# Side-chain edits in a minibinder against a Dickeya methyltransferase

The target is methylated-DNA--protein-cysteine methyltransferase from Dickeya: MATQQLDCPDSFPWRYADVTAADGCVTSVLFSNEQKPTRPDAVTQACCQQLQAYFAGQRTTFDLPLHQDATPFRRQVYARLLDIGYGVTRTYQQIAAAVGNPNGSRAVGMASSKNQISIIVPCHRVIATSGALTGYAGGLATKQWLLEHERRYAVSTATMSATIGAGADADAAPAGNRPL

The starting minibinder has 94 residues: LFSASARGDFGDIIRRRYEVRYVVDGEEVVARATVLFQPIPDGYKFFIKLKDGDDSVLVDGTMKDQSPEQTVKATVVTSDGKTSEIDVHLRRLD

The two are predicted to dock like this:
């Protein structure tokens, strides 16, 4: 079993992201405020590098081998969570329908709260139909931070695209990062 | 909606045994390893953890299919955080 800690941004509610890997897979990403002795490997290092790029707004997807023990239902939920794009949210009811159990939004909430691989398996992207933030293992402030972080960088992309389209008479596209 | 196996369920990592071969600093490295495959719409992501004494290396990339033998570009991450790109030769053992 390998372990590594990543320093979180100063504005984040926690000091550290604690990464665990076993059998060549990332098995957990959890938050803490206490520095711990660690035994890193290349999997935990790759995970920390990708999480650091995510916090910097430079990465929107993850390329890591993932494993966590889960019931068949929870595995289906986590797979549908992974389908939720960066800066996008879904409701618990939408996820319940996507796993073939449209009346199971409470069960989806339970499965989401048991997720051990924070950020990478994006349970922070599931919200109530009202828009209220409910239940998150790292606390509601953490869920809010993650959603605002992703919205800020996704909105910058959308704002750039909208500005280009709105200025059709002065049709100048910026070089570099294209949205989407 | 596609079936769960076509999209891949969480934890549906395919494990296969390969001979892994690459060249670093003019020296050929040959190892037998378990390659982890994660299905994606147009192929697979693959991951290989190799031991190097007390250190390790993660080799990862993508491929279109699980051909019994192929050479693919891969990213290498060492446990101390160095990254590089190599060509890795993969030959299936099972």
């Amino acid at each position: 079993m390998a372990t590594q800690q990543l320093d979180c941004p100063d504005s984040f509610p926690w000091r550290y992201a604690d990464v665990t890997a076993a059998d060549g897979c990332v098995t957990s990403v959890l938050f803490s405020n206490e520095q711990k002795p660690t035994r890193p490997d290349a999997v935990t290092q790759a995970c920390c590098q990708q999480l650091q790029a995510y916090f910097a707004g430079q990465r929107t997807t993850f390329d890591l081998p993932l494993h966590q023990d889960a019931t068949p239902f929870r595995r289906q939920v986590y797979a549908r969570l992974l389908d939720i794009g960066y800066g996008v949210t879904r409701t618990y009811q939408q996820i319940a329908a996507a796993v073939g159990n449209p009346n199971g939004s409470r069960a989806v909430g339970m499965a989401s709260s048991k997720n051990q691989i924070s950020i990478i398996v994006p349970c922070h992207r599931v919200i109530a139909t009202s828009g209220a933030l409910t239940g998150y293992a790292g606390g509601l402030a953490t869920k809010q931070w993650l959603l605002e972080h992703e919205r800020r960088y996704a909105v910058s992309t959308a704002t750039m695209s909208a500005t280009i389209g709105a200025g059709a008479d002065a049709d100048a596209a910026p070089a570099g990062n294209r949205p989407l | 909606l596609f079936s769960a196996s076509a999209r891949g369920d969480f934890g549906d990592i395919i494990r296969r045994r390969y001979e892994v071969r690459y060249v670093v600093d003019g020296e050929e490295v040959v190892a037998r390893a378990t390659v982890l495959f994660q299905p994606i719409p147009d192929g697979y992501k693959f991951f290989i953890k190799l031991k190097d004494g007390d250190d390790s290396v993660l080799v990862d990339g993508t491929m279109k299919d699980q051909s019994p033998e192929q050479t693919v570009k891969a990213t290498v991450v060492t446990s101390d955080g160095k990254t590089s790109e190599i060509d890795v030769h993969l030959r299936r053992l099972d």

The site spans the target's Asp23–Cys25 segment, the loop and helix from Arg39 to Gln49, the Phe62–Gln68 loop and the area around Arg75. The binder faces it with several strands and their neighbouring loops. All structures and binding outcomes here are computed, and none has been measured. Each design is made from the best one so far, called the parent.

## Phe10Tyr + Val57Met + Leu58Arg

Versus the parent, the Phe10Tyr + Val57Met + Leu58Arg design is probably a far weaker binder. In the parent, loop residue Phe10 nestles among target residues including Leu66, Tyr78, Leu82 and Val121. On binder strand 4, Val57 grazes the target's Ala42, while Leu58 covers Ala42 and Val43. Arginine may suit that nonpolar patch poorly, but the design cannot be placed reliably on the target, and no single edit can be blamed.

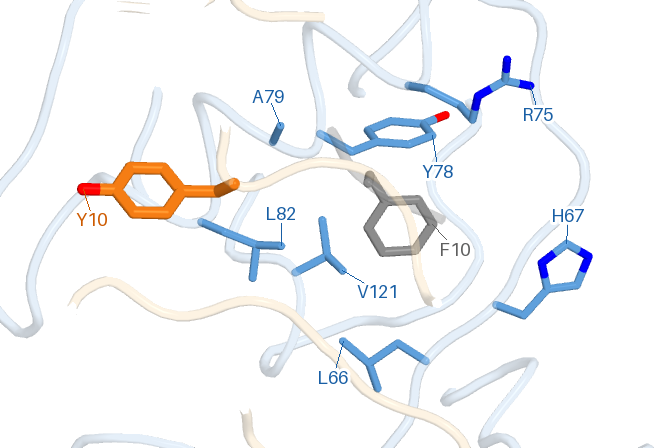
Phe10Tyr laid onto the parent's pose, with the old side chain gray, the new one orange, and target Leu66, His67, Arg75, Tyr78, Ala79, Leu82 and Val121 blue. Dashes in these pictures mark polar contacts in a single prediction; the discussion ignores those that don't recur across predictions.

## Phe10Asp

The Phe10Asp design's affinity is estimated to be far lower than the parent's. Aspartate keeps contact with the target's His67 and forms a salt bridge to Arg75, but gives up the ring's hydrophobic contacts. The ion pair apparently cannot repay the cost of replacing a ring with a small, strongly hydrated acid.

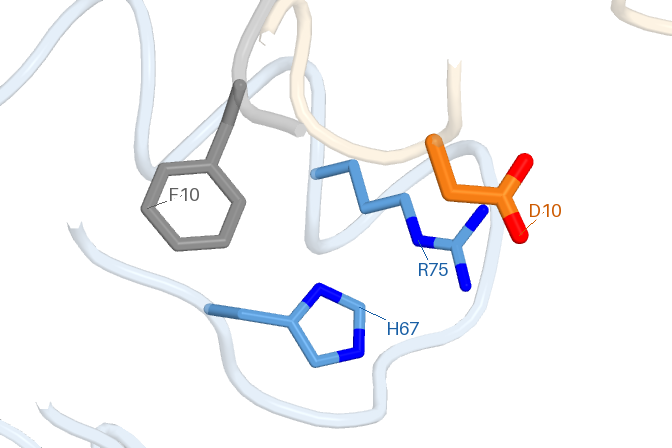
Phe10Asp with target His67 and Arg75, the parent laid onto the new pose.

## Ser79Thr

With Ser79Thr, affinity for the target will probably increase. Serine in this binder loop rests against the target's Asp41. Threonine keeps that contact, reaches Pro40 and hydrogen-bonds to the backbone of Ala42. Its extra methyl group plausibly adds packing while orienting the hydroxyl. This design becomes the parent.

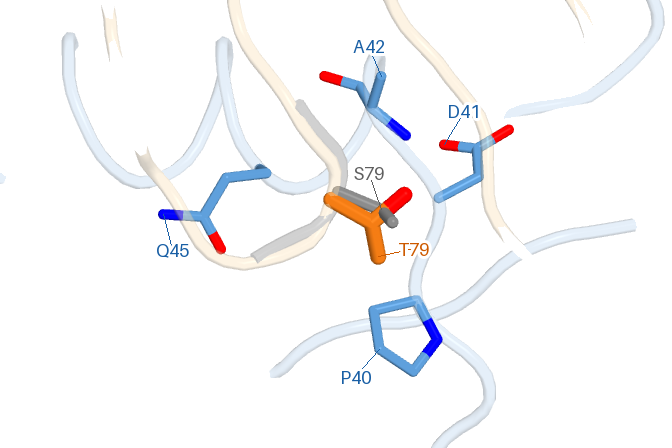
Ser79Thr with target Pro40, Asp41, Ala42 and Gln45.

## Leu36Phe + Phe47Val + Gly81Asn

On this prediction, Leu36Phe + Phe47Val + Gly81Asn would make binding much weaker. In the parent, Leu36 on strand 2 skims target Asp23–Cys25 and Pro65, Phe47 on strand 3 lies across target Asp63–Pro65, and the backbone of Gly81 on strand 6 hydrogen-bonds to target Gln49. No dependable pose emerges for the new design. Valine may be too short to replace the ring, though the edits cannot be separated.

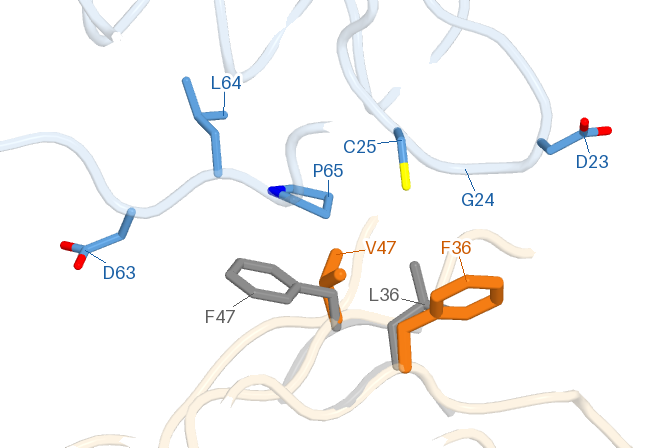
Phe47Val and Leu36Phe laid onto the parent's pose, with target Asp23–Cys25 and Asp63–Pro65.

## Phe2Ile + Gln38Met + Phe47Trp

Compared with the parent, Phe2Ile + Gln38Met + Phe47Trp probably gives the weaker binder. Loop position 2 loses its glancing contact with target Asp83 and Arg90, as does position 38, on strand 2, with target Leu64. Tryptophan still covers the target's Asp63–Pro65. Elsewhere the binder gains packing at target Gly24 and Pro65 and loses it at Ala79. These modest changes do not clearly explain the decline.

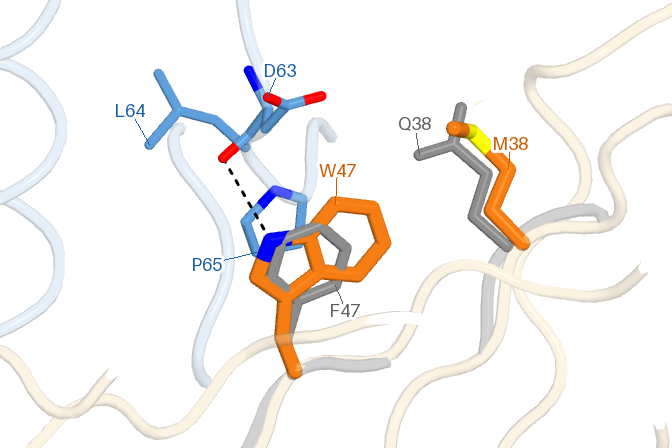
Phe47Trp and Gln38Met with target Asp63, Leu64 and Pro65.

## Lys49Trp + Val77Leu + Gly81Gln

The affinity of Lys49Trp + Val77Leu + Gly81Gln is estimated to be far below the parent's. On strand 3, tryptophan trades lysine's salt bridge to target Asp41 for contact with Asp23, Gly24 and Val43. Leu77, on strand 5, keeps valine's contact with target Ala46 and adds Gln45, to which the binder's Gln81 hydrogen-bonds.

The pose shifts. Binder Asp54 pairs with target Arg39, while Thr79 exchanges its hold on target Pro40 and Ala42 for a backbone hydrogen bond to Gln45. Together, the larger side chains may push the binder into a poorer fit.

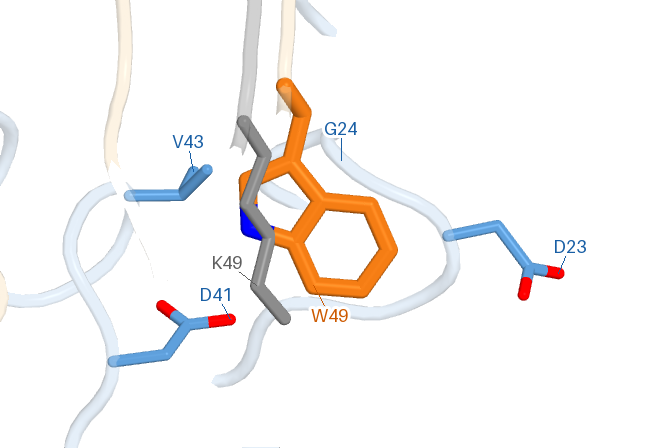
Lys49Trp with target Asp23, Gly24, Asp41 and Val43.

## Ser56Met

With Ser56Met, affinity will probably fall sharply. The parent's serine, on strand 4, hydrogen-bonds to the backbone of target Ala42, whereas the edited binder has no trustworthy placement. Methionine lacks the hydroxyl and needs more room, so a lost bond, crowding or both may be responsible.

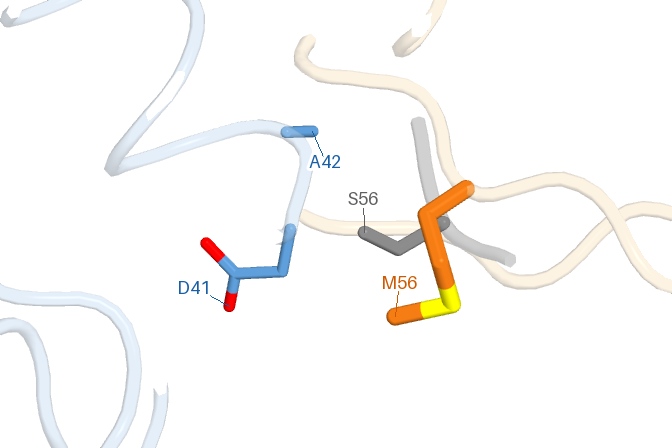
Ser56Met with target Asp41 and Ala42.

## Phe2Leu

Phe2Leu is predicted to leave binding about the same. Phenylalanine brushes the target's Asp83 and Arg90, and leucine instead brushes Ala98, suggesting a peripheral position. A salt bridge appears between binder Asp12 and target Arg75 without evident benefit. The parent is retained.

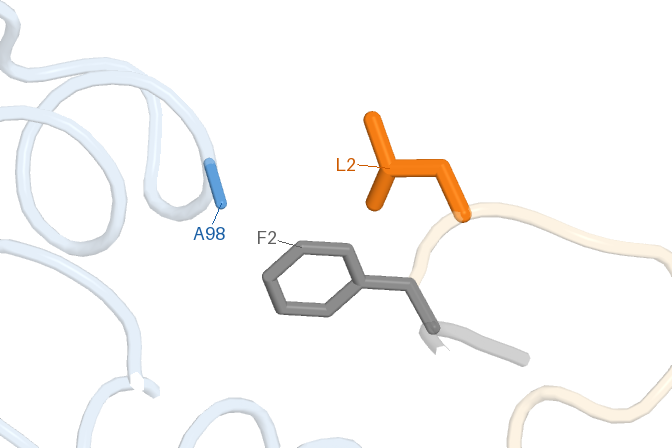
Phe2Leu with target Ala98, the parent laid onto the new pose.

## Phe10Glu + Leu36Lys + Phe47Tyr

Against the parent, the Phe10Glu + Leu36Lys + Phe47Tyr design is probably much the weaker binder. It puts an acid where a ring meets target Leu66, Tyr78 and Leu82, a positive charge near target Cys25 and Pro65, and a hydroxyl on the ring covering Asp63–Pro65. Its pose is too uncertain to show new contacts. The result echoes Phe10Asp, although either companion edit could contribute.

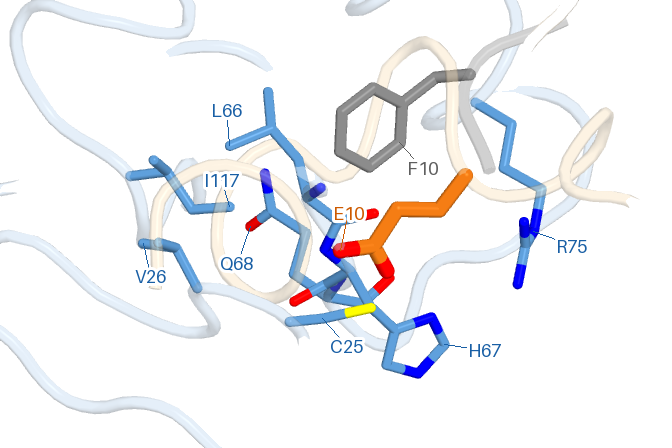
Phe10Glu laid onto the parent's pose, with target Cys25, Val26, Leu66–Gln68, Arg75 and Ile117.

## Val57Ala

The Val57Ala design's affinity is estimated to be higher than the parent's. Both side chains, on strand 4, only graze target Ala42, so direct contacts do not explain the gain. Elsewhere, binder Lys49 settles against target Gly24, and binder Arg7 approaches the like-charged target Arg80. The smaller residue may let the sheet seat differently. Ala57 is carried forward with Thr79.

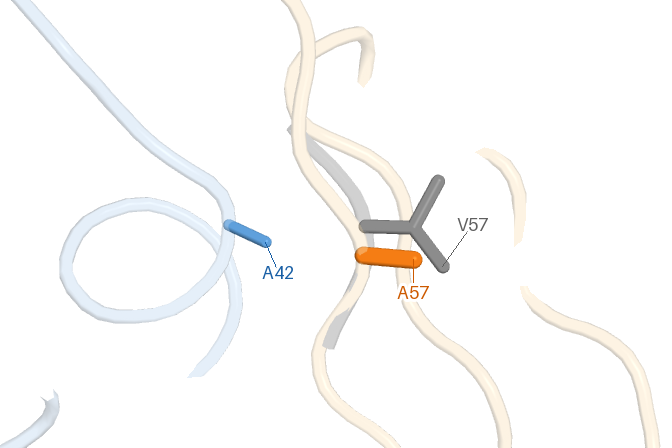
Val57Ala with target Ala42.

## Phe10His + Ile13Tyr + Lys49Phe

With Phe10His + Ile13Tyr + Lys49Phe, affinity will probably rise. Of the broad target patch under Phe10, histidine retains only His67. Nearby, loop residue Tyr13 hydrogen-bonds to the backbone of target Leu66, a residue that isoleucine scarcely reaches. Phe49 covers target Gly24, Asp41 and Val43 as lysine does, without the salt bridge.

Binder Leu58 now reaches target Pro65, and Thr79 leaves target Pro40 and Asp41 while its backbone bonds to Gln45. The binder's Arg7 moves away from target Arg80, but its Asp60 nears the like-charged target Asp63. No edit can be credited alone, yet in this combination both the Phe10 packing and the Lys49 salt bridge appear dispensable. All three edits pass into the parent.

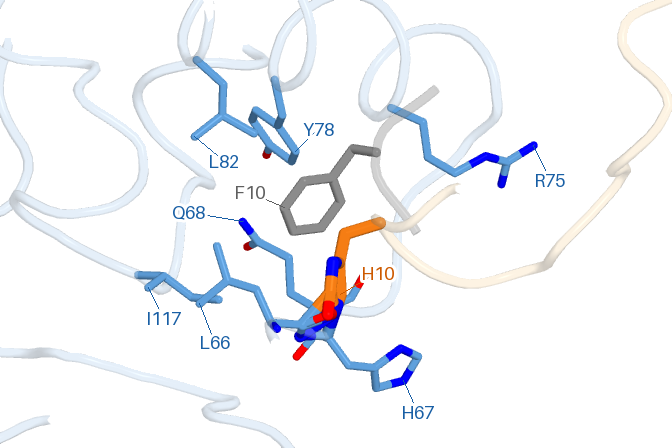
Phe10His with target Leu66–Gln68, Arg75, Tyr78, Leu82 and Ile117.

## Phe47Trp

On this prediction, Phe47Trp would make little difference to binding. Either ring covers the target's Asp63–Pro65, and the indole adds a hydrogen bond to the Asp63 backbone. Binder Tyr13 also meets target Pro65, and binder Asp60 withdraws from Asp63. The shared aromatic face seems to matter more than these additions. The earlier decline with Trp47 may therefore reflect its companion edits or its different parent. Phe47 stays.

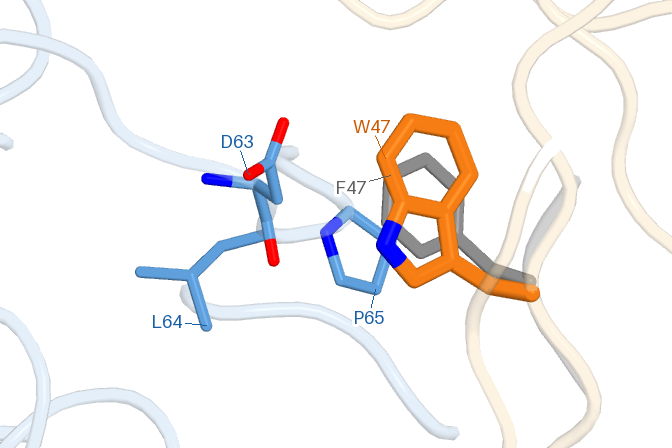
Phe47Trp with target Asp63, Leu64 and Pro65.

## Leu58Met

Versus the parent, the Leu58Met design is probably an equally good binder. Methionine keeps leucine's contacts with target Ala42, Val43 and Pro65 and extends to Ala46, while binder Tyr13 gains contact with Pro65. Either hydrophobic chain seems adequate, with methionine's flexibility perhaps offsetting its reach. The parent keeps leucine.

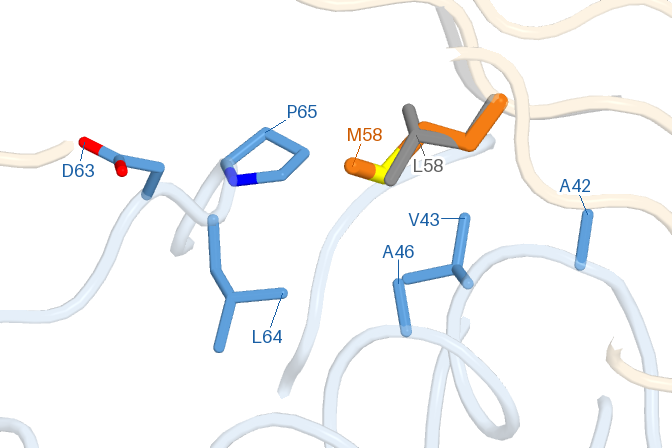
Leu58Met with target Ala42, Val43, Ala46 and Asp63–Pro65.

## Gly8Glu

The Gly8Glu design's affinity is estimated to be close to the parent's. Glycine in this binder loop lightly touches target Arg75, but glutamate forms no lasting contact despite its complementary charge. It presumably faces solvent, and the edit is not kept.

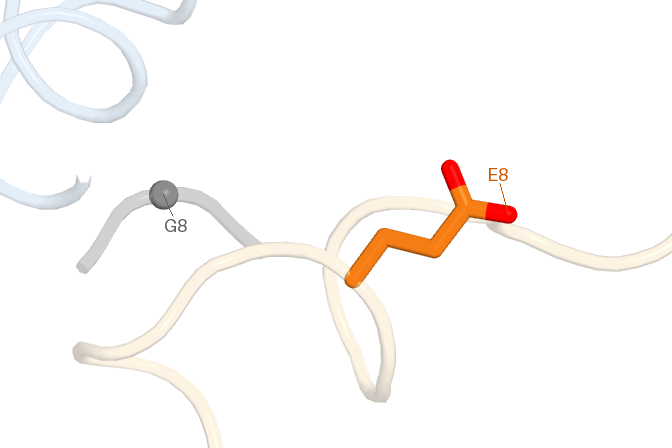
Gly8Glu, the parent laid onto the new pose, with no target residue near enough to draw.

## Phe47Ile

With Phe47Ile, affinity will probably drop steeply. Isoleucine holds target Pro65 but no longer reaches Asp63 or Leu64. Binder Tyr13 loses its hydrogen bond to target Leu66, and Phe49 its contact with target Asp41. New contacts from binder Arg7 and His10 to target His67 and Tyr78, respectively, appear not to compensate. This suggests that position 47 needs a broad, flat face as well as hydrophobicity. The parent is unchanged.

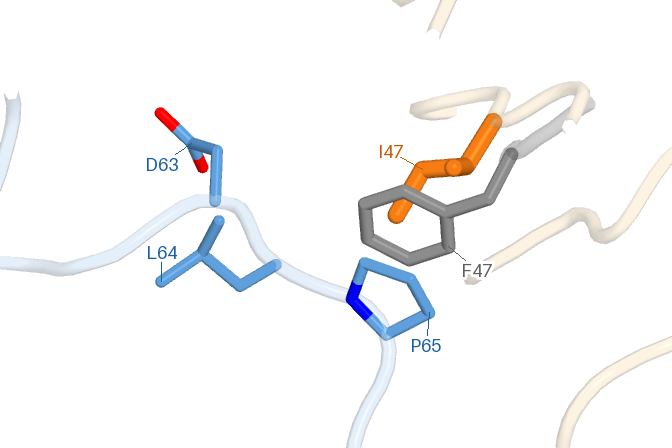
Phe47Ile with target Asp63, Leu64 and Pro65.

## Phe10His + Ile13Tyr + Lys49Phe + Val57Ala + Ser79Thr

The best design overall carries these five edits. It is predicted to bind far more strongly than the start, with a confidently modelled interface.

Its sequence is: LFSASARGDHGDYIRRRYEVRYVVDGEEVVARATVLFQPIPDGYKFFIFLKDGDDSALVDGTMKDQSPEQTVKATVVTTDGKTSEIDVHLRRLD

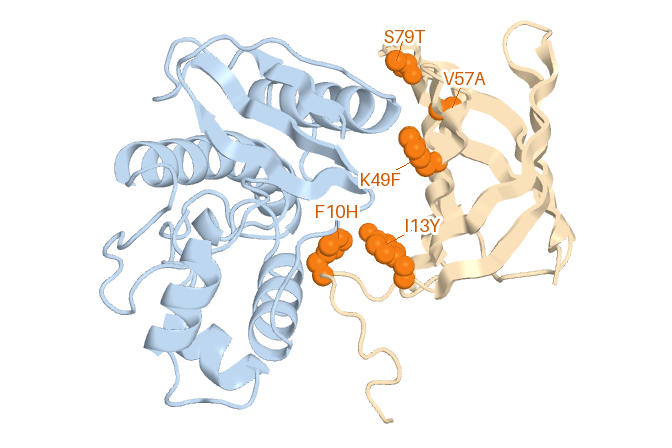
The whole final complex, with the target pale blue, the binder pale orange and side chains that differ from the start as orange spheres.

## What this target wants from a binder

The predictions favor a sheet with nonpolar side chains at its centre. Binder position 47 needs a ring, phenylalanine or tryptophan, over target Asp63–Pro65. Position 58 takes leucine or methionine against target Ala42, Val43 and Pro65, and alanine is preferred to valine at neighbouring position 57.

Around this centre, they favor serine at binder position 56, bonded to the target's Ala42 backbone, and threonine at 79. The binder's His10, Tyr13 and Phe49 are supported as a set. Its Lys45, bonded to target Phe62 and Asp63, is present throughout but untested, while positions 2 and 8 each tolerate the single edit tried.

The predictions argue against an acid at binder position 10, a branched aliphatic residue at 47 and methionine at 56. Arginine at 58 and joint enlargement of 49, 77 and 81 are also suspect, though seen only in combined edits. An added salt bridge or hydrogen bond does not by itself promise stronger predicted binding.